# Fitting an antibody to the loops of NirD

How does a binder grip a surface where greasy side chains sit beside charged ones? Covering a leucine or proline releases water favorably, but covering an aspartate costs energy unless a polar partner replaces that water. The site studied here, formed mostly by loops on the nitrite reductase small subunit NirD from Alteromonadales, poses both problems at once.

Target sequence: MNQQWNKICSTDDLVSNSGVCALIEGRQVAIFQLDQIDNNKIVATSNWDPIGQANVMYRGLLGSTKGTDYIASPLYKQRYNLDNGACIDDPLQSLKIHQVKVEQHEVFVKLAR

The binder is an antibody Fv, with VH and VL each numbered sequentially.

Starting design: VH: QVQLVQSGAEVKKPGSSVKVSCKASGGTIDNLAFSWVRQAPGQGLEWMGWIAALSGVTNYAQKFQGRVIITADESSNTAYMELNSLKSEDTAVYYCAKPANGARSPGIYIPIYALDIWGQGTMVTVSS VL: DIVLTQTPLSLPVSLGDQASISCRSSQSLNGGKGNSSLHWYLQKPGQSPKLLIYKVSNRASGVPDRFSGSGSGTDFTLKISRVEAEDLGVYFCSQFDSDYRTTFGAGTKLELK

Predicted starting complex, target first:
Amino acid sequence: MNQQWNKICSTDDLVSNSGVCALIEGRQVAIFQLDQIDNNKIVATSNWDPIGQANVMYRGLLGSTKGTDYIASPLYKQRYNLDNGACIDDPLQSLKIHQVKVEQHEVFVKLAR
Amino acid sequence: QVQLVQSGAEVKKPGSSVKVSCKASGGTIDNLAFSWVRQAPGQGLEWMGWIAALSGVTNYAQKFQGRVIITADESSNTAYMELNSLKSEDTAVYYCAKPANGARSPGIYIPIYALDIWGQGTMVTVSS
Amino acid sequence: DIVLTQTPLSLPVSLGDQASISCRSSQSLNGGKGNSSLHWYLQKPGQSPKLLIYKVSNRASGVPDRFSGSGSGTDFTLKISRVEAEDLGVYFCSQFDSDYRTTFGAGTKLELK
């Protein structure tokens, strides 16, 4: 079930202000480090872009608007709110957000249901 | 194909609340959005609000702001509409519906927002 | 909220007639980069509404080609080239505005003379 923490990588394996992709419990997960945008925040999302219908989110562009951090799809450029997954440009669409924690420089992800 | 199945008819007294459920089943049920629309007997359609189930974001029609609460349980693919402080004017069939996905072509995504799939409706009768 | 005004409210016809239903919006609907978010539904007695036409002129799956939609700005029309018995019922227009809110017209009842 999606109730366990998965040890994924070291924080040193992350790319500044960019994404990497991991396979966790058979699901593709994009992991972003926003260190120049929002205080070294690390966020995990589904790699599946529900609008683009492809596993591409890790290649997207990170940004912030009105205090909201987002990931923009590389295919259609729509922006997903990294706090709740809501698409800013089409709020009926959502990107699945997973839980992240860092302990002793190790990145852990707990998959959302 | 996704289907929407709603909870059964209810009879309520003025001042009480009702909570109607809408379960999506069949097909792939990810990134679900639900709209709620009601229809009083012999009347037209009245949009109440929507929820994007994965994000929890809601939007309510002005008329129902403060009385309606729309929620979702992603794990069960179920949306709920709760209407508080019921009045006789709230007697209606309550529908849930799923917005259509947008049109896609290379480099172009166009949202549609039409209500493509509808539940069977839930009759709520408010009487003394 | 955007108000949609349908005319007529009741439309008596004989089978085989052409029927035309008008929907006028209180504000110009968004048509700048594509079709407006103006949709048409049919509700037969005792049934849930069924999507007929989306974004002004696109027929939903399974809708016969005797149904056509047209219009722009504030004025929109649904036409039925040859009314059949299965077409009787109430027609609603609807719109989805820039604040992501839906409104419906009051309905047009298509009925036999």

All structures and binding effects here, however plausible, are predictions rather than measurements.

At the start, VH Ala33, Trp50, Ala52, Pro99 and Tyr113, with VL Phe96, gather around target Leu92. CDR-H3 also reaches target Ile51, Tyr76 and Asp90. This design is the current lead until a variant improves on it, and each round modifies the current lead.

## Round 1: VH S55N and Y113L

VH Ser55, in CDR-H2, rests against target Asn84 and Ala86 and hydrogen-bonds to Ser94. VH Tyr113, in CDR-H3, hydrogen-bonds to target Asp90 and lies against it and Leu92. For the double variant, predicted affinity falls relative to the current lead.

VH Asn55 bonds instead to the target backbone at Asn84, Leu95 and Ile97, while VH Leu113 touches target Pro91 and Leu92. Leucine cannot hydrogen-bond to Asp90, a plausible cost, but either change could be responsible.

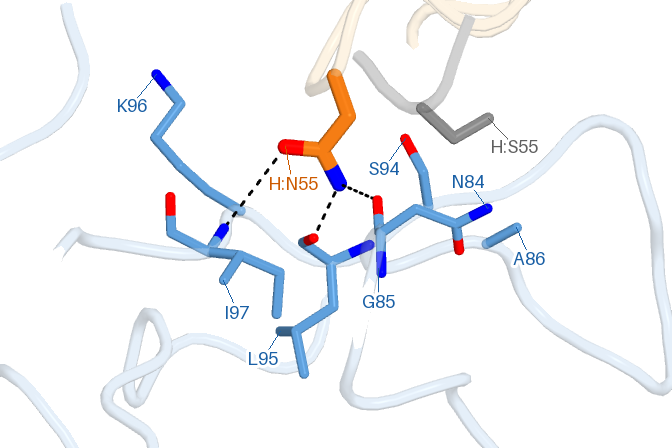
VH S55N near target Asn84, Ser94, Leu95 and Ile97, with the old side chain gray, the new one orange and target residues blue. Each close-up shows one of several predicted models, with close polar atoms joined by dashes; the discussion ignores those that don't recur across predictions.

## Round 2: VH Y113R

Arginine replaces VH Tyr113, the neighbor of target Asp90 and Leu92. The variant's predicted affinity, set against the current lead, comes out ahead.

VH Arg113 forms a salt bridge with target Asp90, and VH Asn31 gains a hydrogen bond to target Gln93. A positive charge probably compensates the carboxylate better than a neutral hydroxyl does. Y113R is carried forward.

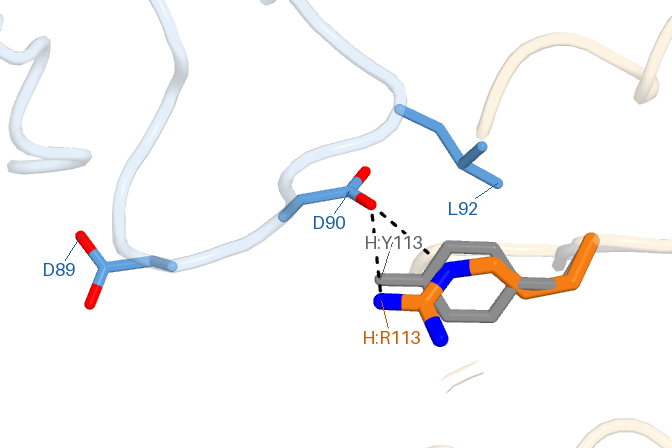
VH Y113R with target Asp89, Asp90 and Leu92.

## Round 3: VH I108F and R113M

In CDR-H3, VH Ile108 only grazes target Tyr76, while VH Arg113 pairs with target Asp90. The binder with both changes is predicted to be weaker than the current lead.

VH Phe108 still scarcely reaches Tyr76, and VH Met113 settles against target Leu92. Losing the salt bridge is the likelier cost, although the two changes are not separated.

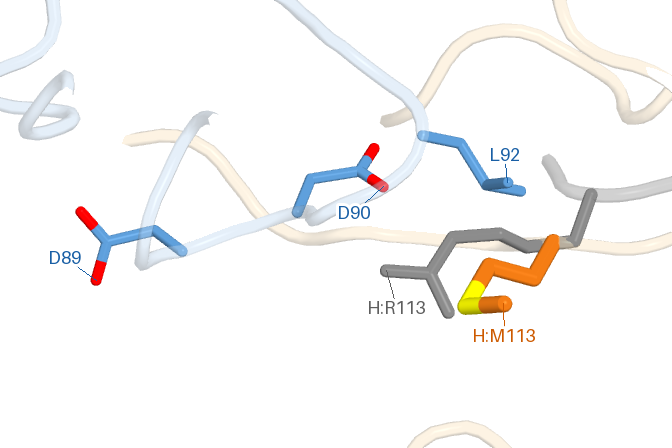
VH R113M with target Asp89, Asp90 and Leu92.

## Round 4: VH R104I

VH Arg104, in CDR-H3, hydrogen-bonds to target Gln53 and leans on both Gln53 and Tyr76. Isoleucine here sends predicted affinity down.

VH Ile104 keeps only the Tyr76 contact, and the backbone of VH Ser105 loses its hydrogen bond to that tyrosine. This edge of the site appears to favor a long hydrogen-bond donor.

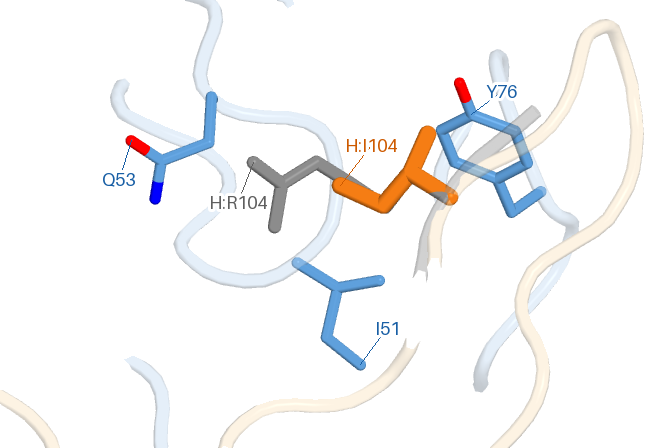
VH R104I with target Ile51, Gln53 and Tyr76.

## Round 5: VH N31G

VH Asn31, in CDR-H1, touches target Pro50 and Ser94 and hydrogen-bonds to Gln93 and the Ser94 backbone. For the glycine variant, predicted affinity falls sharply relative to the current lead.

VH Gly31 makes just a backbone hydrogen bond to target Gln93. Nearby, VH Leu54 leaves target Lys96, and VH Ser55 reaches target Ser94 through its backbone instead of its hydroxyl. Glycine's flexibility may unsettle these loops, adding to the loss of the side chain.

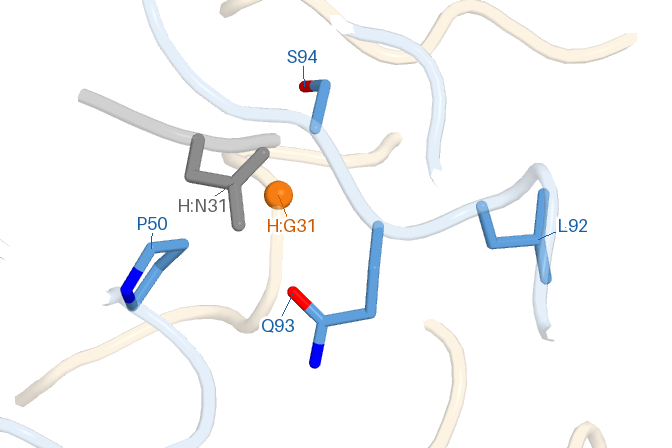
VH N31G with target Pro50, Gln93 and Ser94.

## Round 6: VH S55A and G107R

VH Ser55 contacts target Asn84, Ala86 and Ser94, while VH Gly107, in CDR-H3, merely brushes target Tyr76. The variant's predicted affinity comes out far behind that of the current lead.

VH Ala55 retains Asn84 and Ala86 but has no hydroxyl to offer Ser94. VH Arg107 gains no substantial contact, and VH Asn31 loses its hydrogen bonds to the target. The missing hydroxyl, strain from replacing a loop glycine, or both could be at work.

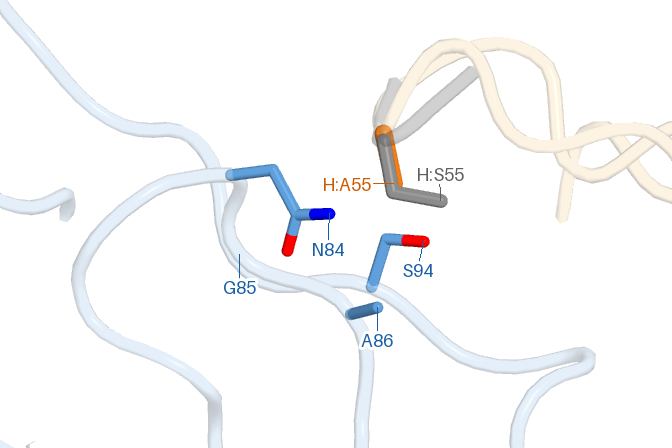
VH S55A with target Asn84, Ala86 and Ser94.

## Round 7: VH S55Y

Tyrosine replaces VH Ser55, which sits among target Asn84, Ala86 and Ser94. This binder is predicted to be much weaker than the current lead.

The complex cannot be modelled reliably, so the new contacts are unknown. Taken with the asparagine and alanine variants, the result suggests a space suited to a small hydroxyl-bearing side chain.

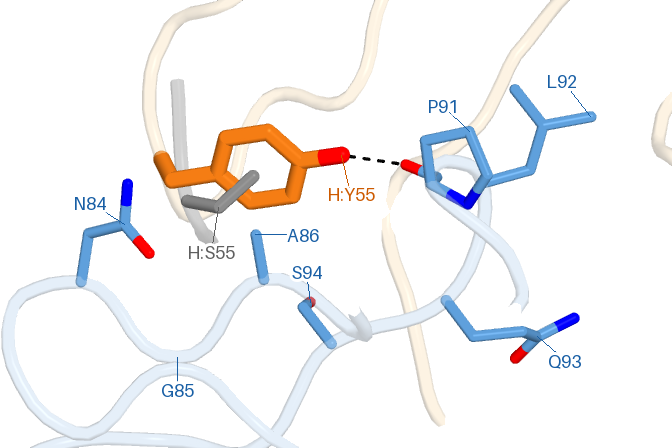
VH S55Y with target Asn84, Ala86 and Ser94.

## Round 8: VH Y109A

VH Tyr109, in CDR-H3, lies against target Ile51 and Tyr76. Alanine here sends predicted affinity steeply down.

Again no trustworthy binding arrangement emerges. The ring probably anchors the loop by covering two nonpolar surfaces that a methyl group cannot span.

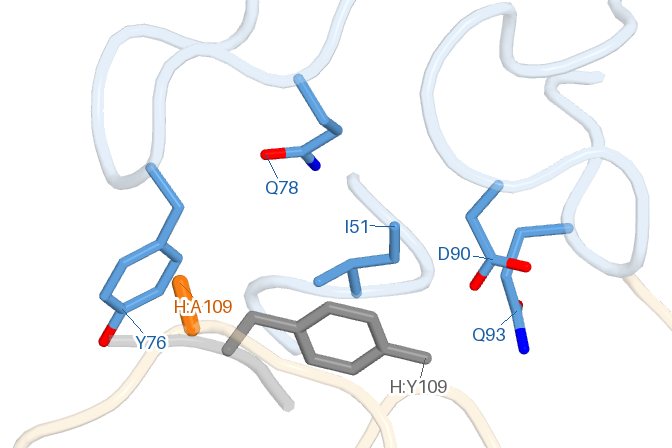
VH Y109A with target Ile51, Tyr76 and Asp90.

## Round 9: VH P99Y and VL Y100F

VH Pro99, in CDR-H3, touches target Leu92, and VL Tyr100, in CDR-L3, touches target Pro91. For the double variant, predicted affinity rises relative to the current lead.

Both new residues keep those partners. Tyrosine may cover Leu92 more fully, and phenylalanine may spare the cost of burying a hydroxyl, but neither is tested alone. VH Asp30 also gains a salt bridge to target Lys96. VH Asn31 loses its hydrogen bonds to the target, so those bonds alone may not explain round 5. Both changes are carried forward.

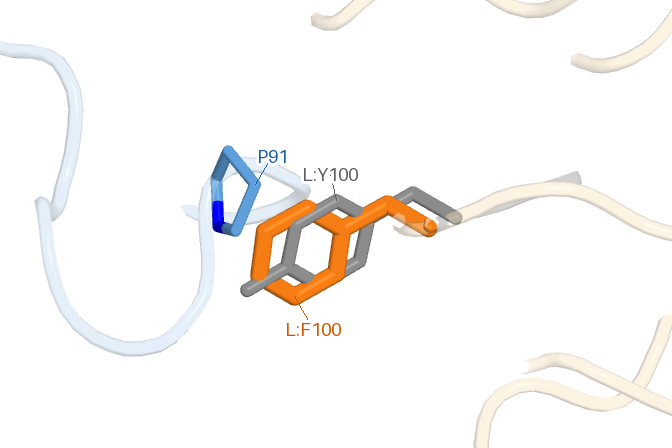
VL Y100F with target Pro91.

## Round 10: VH R104I and VL F100D

VH Arg104 now hydrogen-bonds to target Gln53 and the Ile51 backbone, while VL Phe100 rests on target Pro91. The variant's predicted affinity, set against the current lead, comes out behind.

VH Ile104 trades those bonds for contact with target Tyr76. VL Asp100 still touches Pro91, which offers its charge no partner. Since R104I alone was unfavorable, the aspartate's share is uncertain.

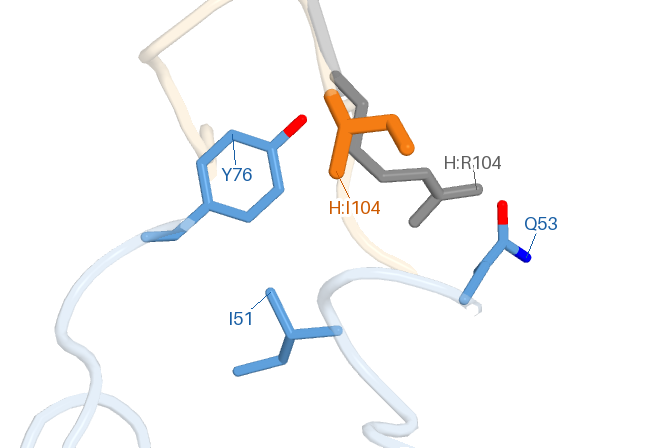
VH R104I with target Ile51, Gln53 and Tyr76.

## Round 11: VH A52V

VH Ala52, in CDR-H2, sits against target Leu92. The binder with valine is predicted to be weaker than the current lead.

VH Val52 still touches Leu92, but VH Ser55 loses its contact with target Ala86 and its hydrogen bond to Ser94. The branched side chain may push the loop out of position.

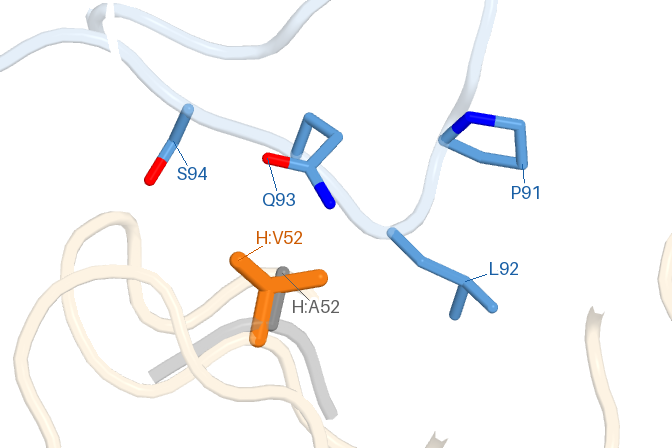
VH A52V with target Pro91, Leu92 and Ser94.

## Round 12: VH A53P

VH Ala53, in CDR-H2, has no consistent contact with the target. Proline leaves predicted affinity about level.

VH Pro53 also stays clear of the target. VH Ser55 picks up target Asn84 while VH Ala52 slips off target Leu92, with little net effect. The loop seems to tolerate proline, but the change is not kept.

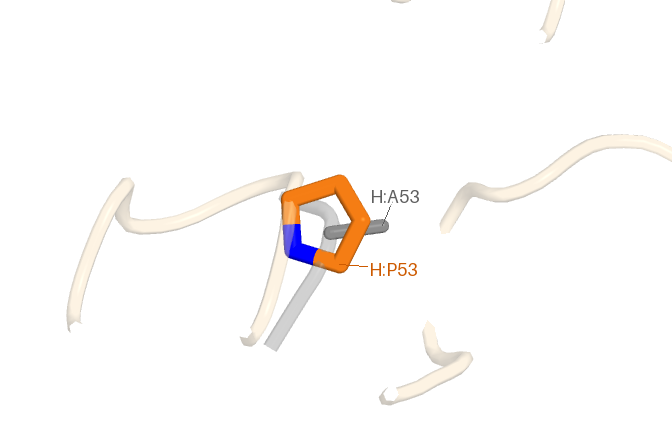
VH A53P, with no target residue close enough to be drawn.

## Round 13: VH A52V and A53P

These changes combine at VH Ala52, beside target Leu92, and VH Ala53, which lacks a regular partner. For this variant, predicted affinity falls relative to the current lead.

VH Val52 touches Leu92, and VH Ser55 again loses its bond to target Ser94. The separate rounds point to valine as the cause, with proline unable to compensate.

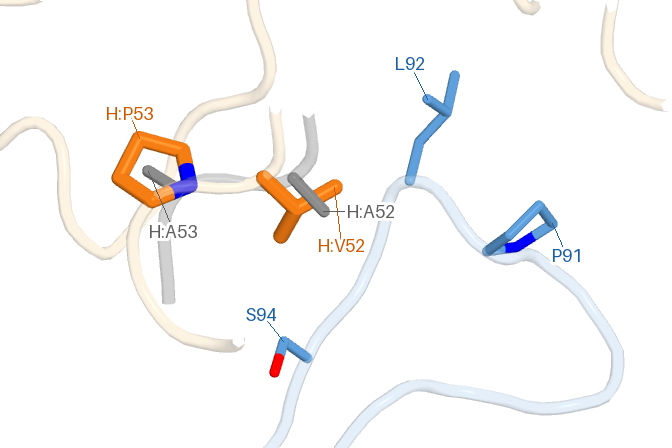
VH A52V and A53P with target Pro91, Leu92 and Ser94.

## Round 14: VH S55N and R104I

VH Ser55 touches target Ala86 and hydrogen-bonds to Ser94, while VH Arg104 bonds to target Gln53 and the Ile51 backbone. The variant's predicted affinity comes out behind that of the current lead.

VH Asn55 touches Ser94 without a hydrogen bond, VH Ile104 contacts only target Tyr76, and the salt bridge from VH Asp30 to target Lys96 disappears. R104I could account for the decline, so asparagine's own effect remains unresolved.

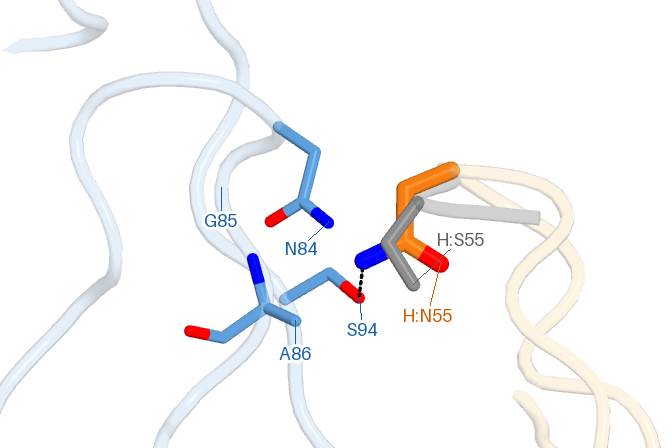
VH S55N with target Asn84, Ala86 and Ser94.

## What this target wants

The best design comes from round 9 and carries VH P99Y, VH Y113R and VL Y100F. It is predicted to bind far better than the start, with a confidently modelled interface.

Final design: VH: QVQLVQSGAEVKKPGSSVKVSCKASGGTIDNLAFSWVRQAPGQGLEWMGWIAALSGVTNYAQKFQGRVIITADESSNTAYMELNSLKSEDTAVYYCAKYANGARSPGIYIPIRALDIWGQGTMVTVSS VL: DIVLTQTPLSLPVSLGDQASISCRSSQSLNGGKGNSSLHWYLQKPGQSPKLLIYKVSNRASGVPDRFSGSGSGTDFTLKISRVEAEDLGVYFCSQFDSDFRTTFGAGTKLELK

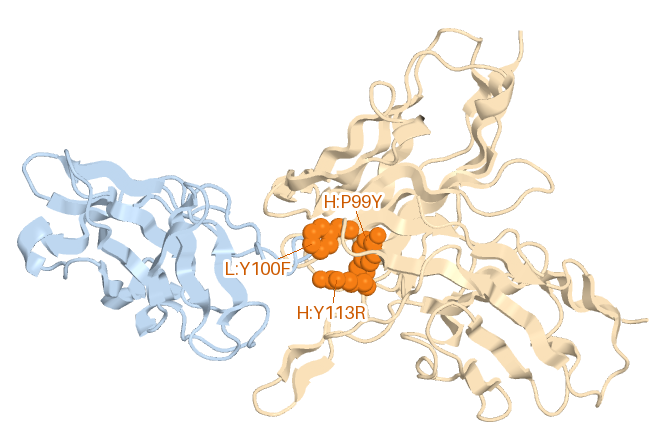
The final complex, with the target pale blue, the binder pale orange and side chains that differ from the start as orange spheres.

The predictions favor aromatic cover for target Pro91 and Leu92, supplied by VH Trp50 and Tyr99 and VL Phe96 and Phe100, with a small alanine at VH 52. They also favor a tyrosine at VH 109, spanning target Ile51 and Tyr76.

Around those contacts, they favor matched polar groups: VH Arg113 for target Asp90, VH Arg104 for target Gln53 and the Ile51 backbone, and VH Ser55 for target Ser94. VH Asp30 and Glu74 pair with target Lys96, though neither was varied.

The changes to avoid, by these predictions, are extra bulk at VH 52 or 55, glycine at VH 31, removal of the ring at VH 109, and nonpolar replacements for the arginines at VH 104 and 113.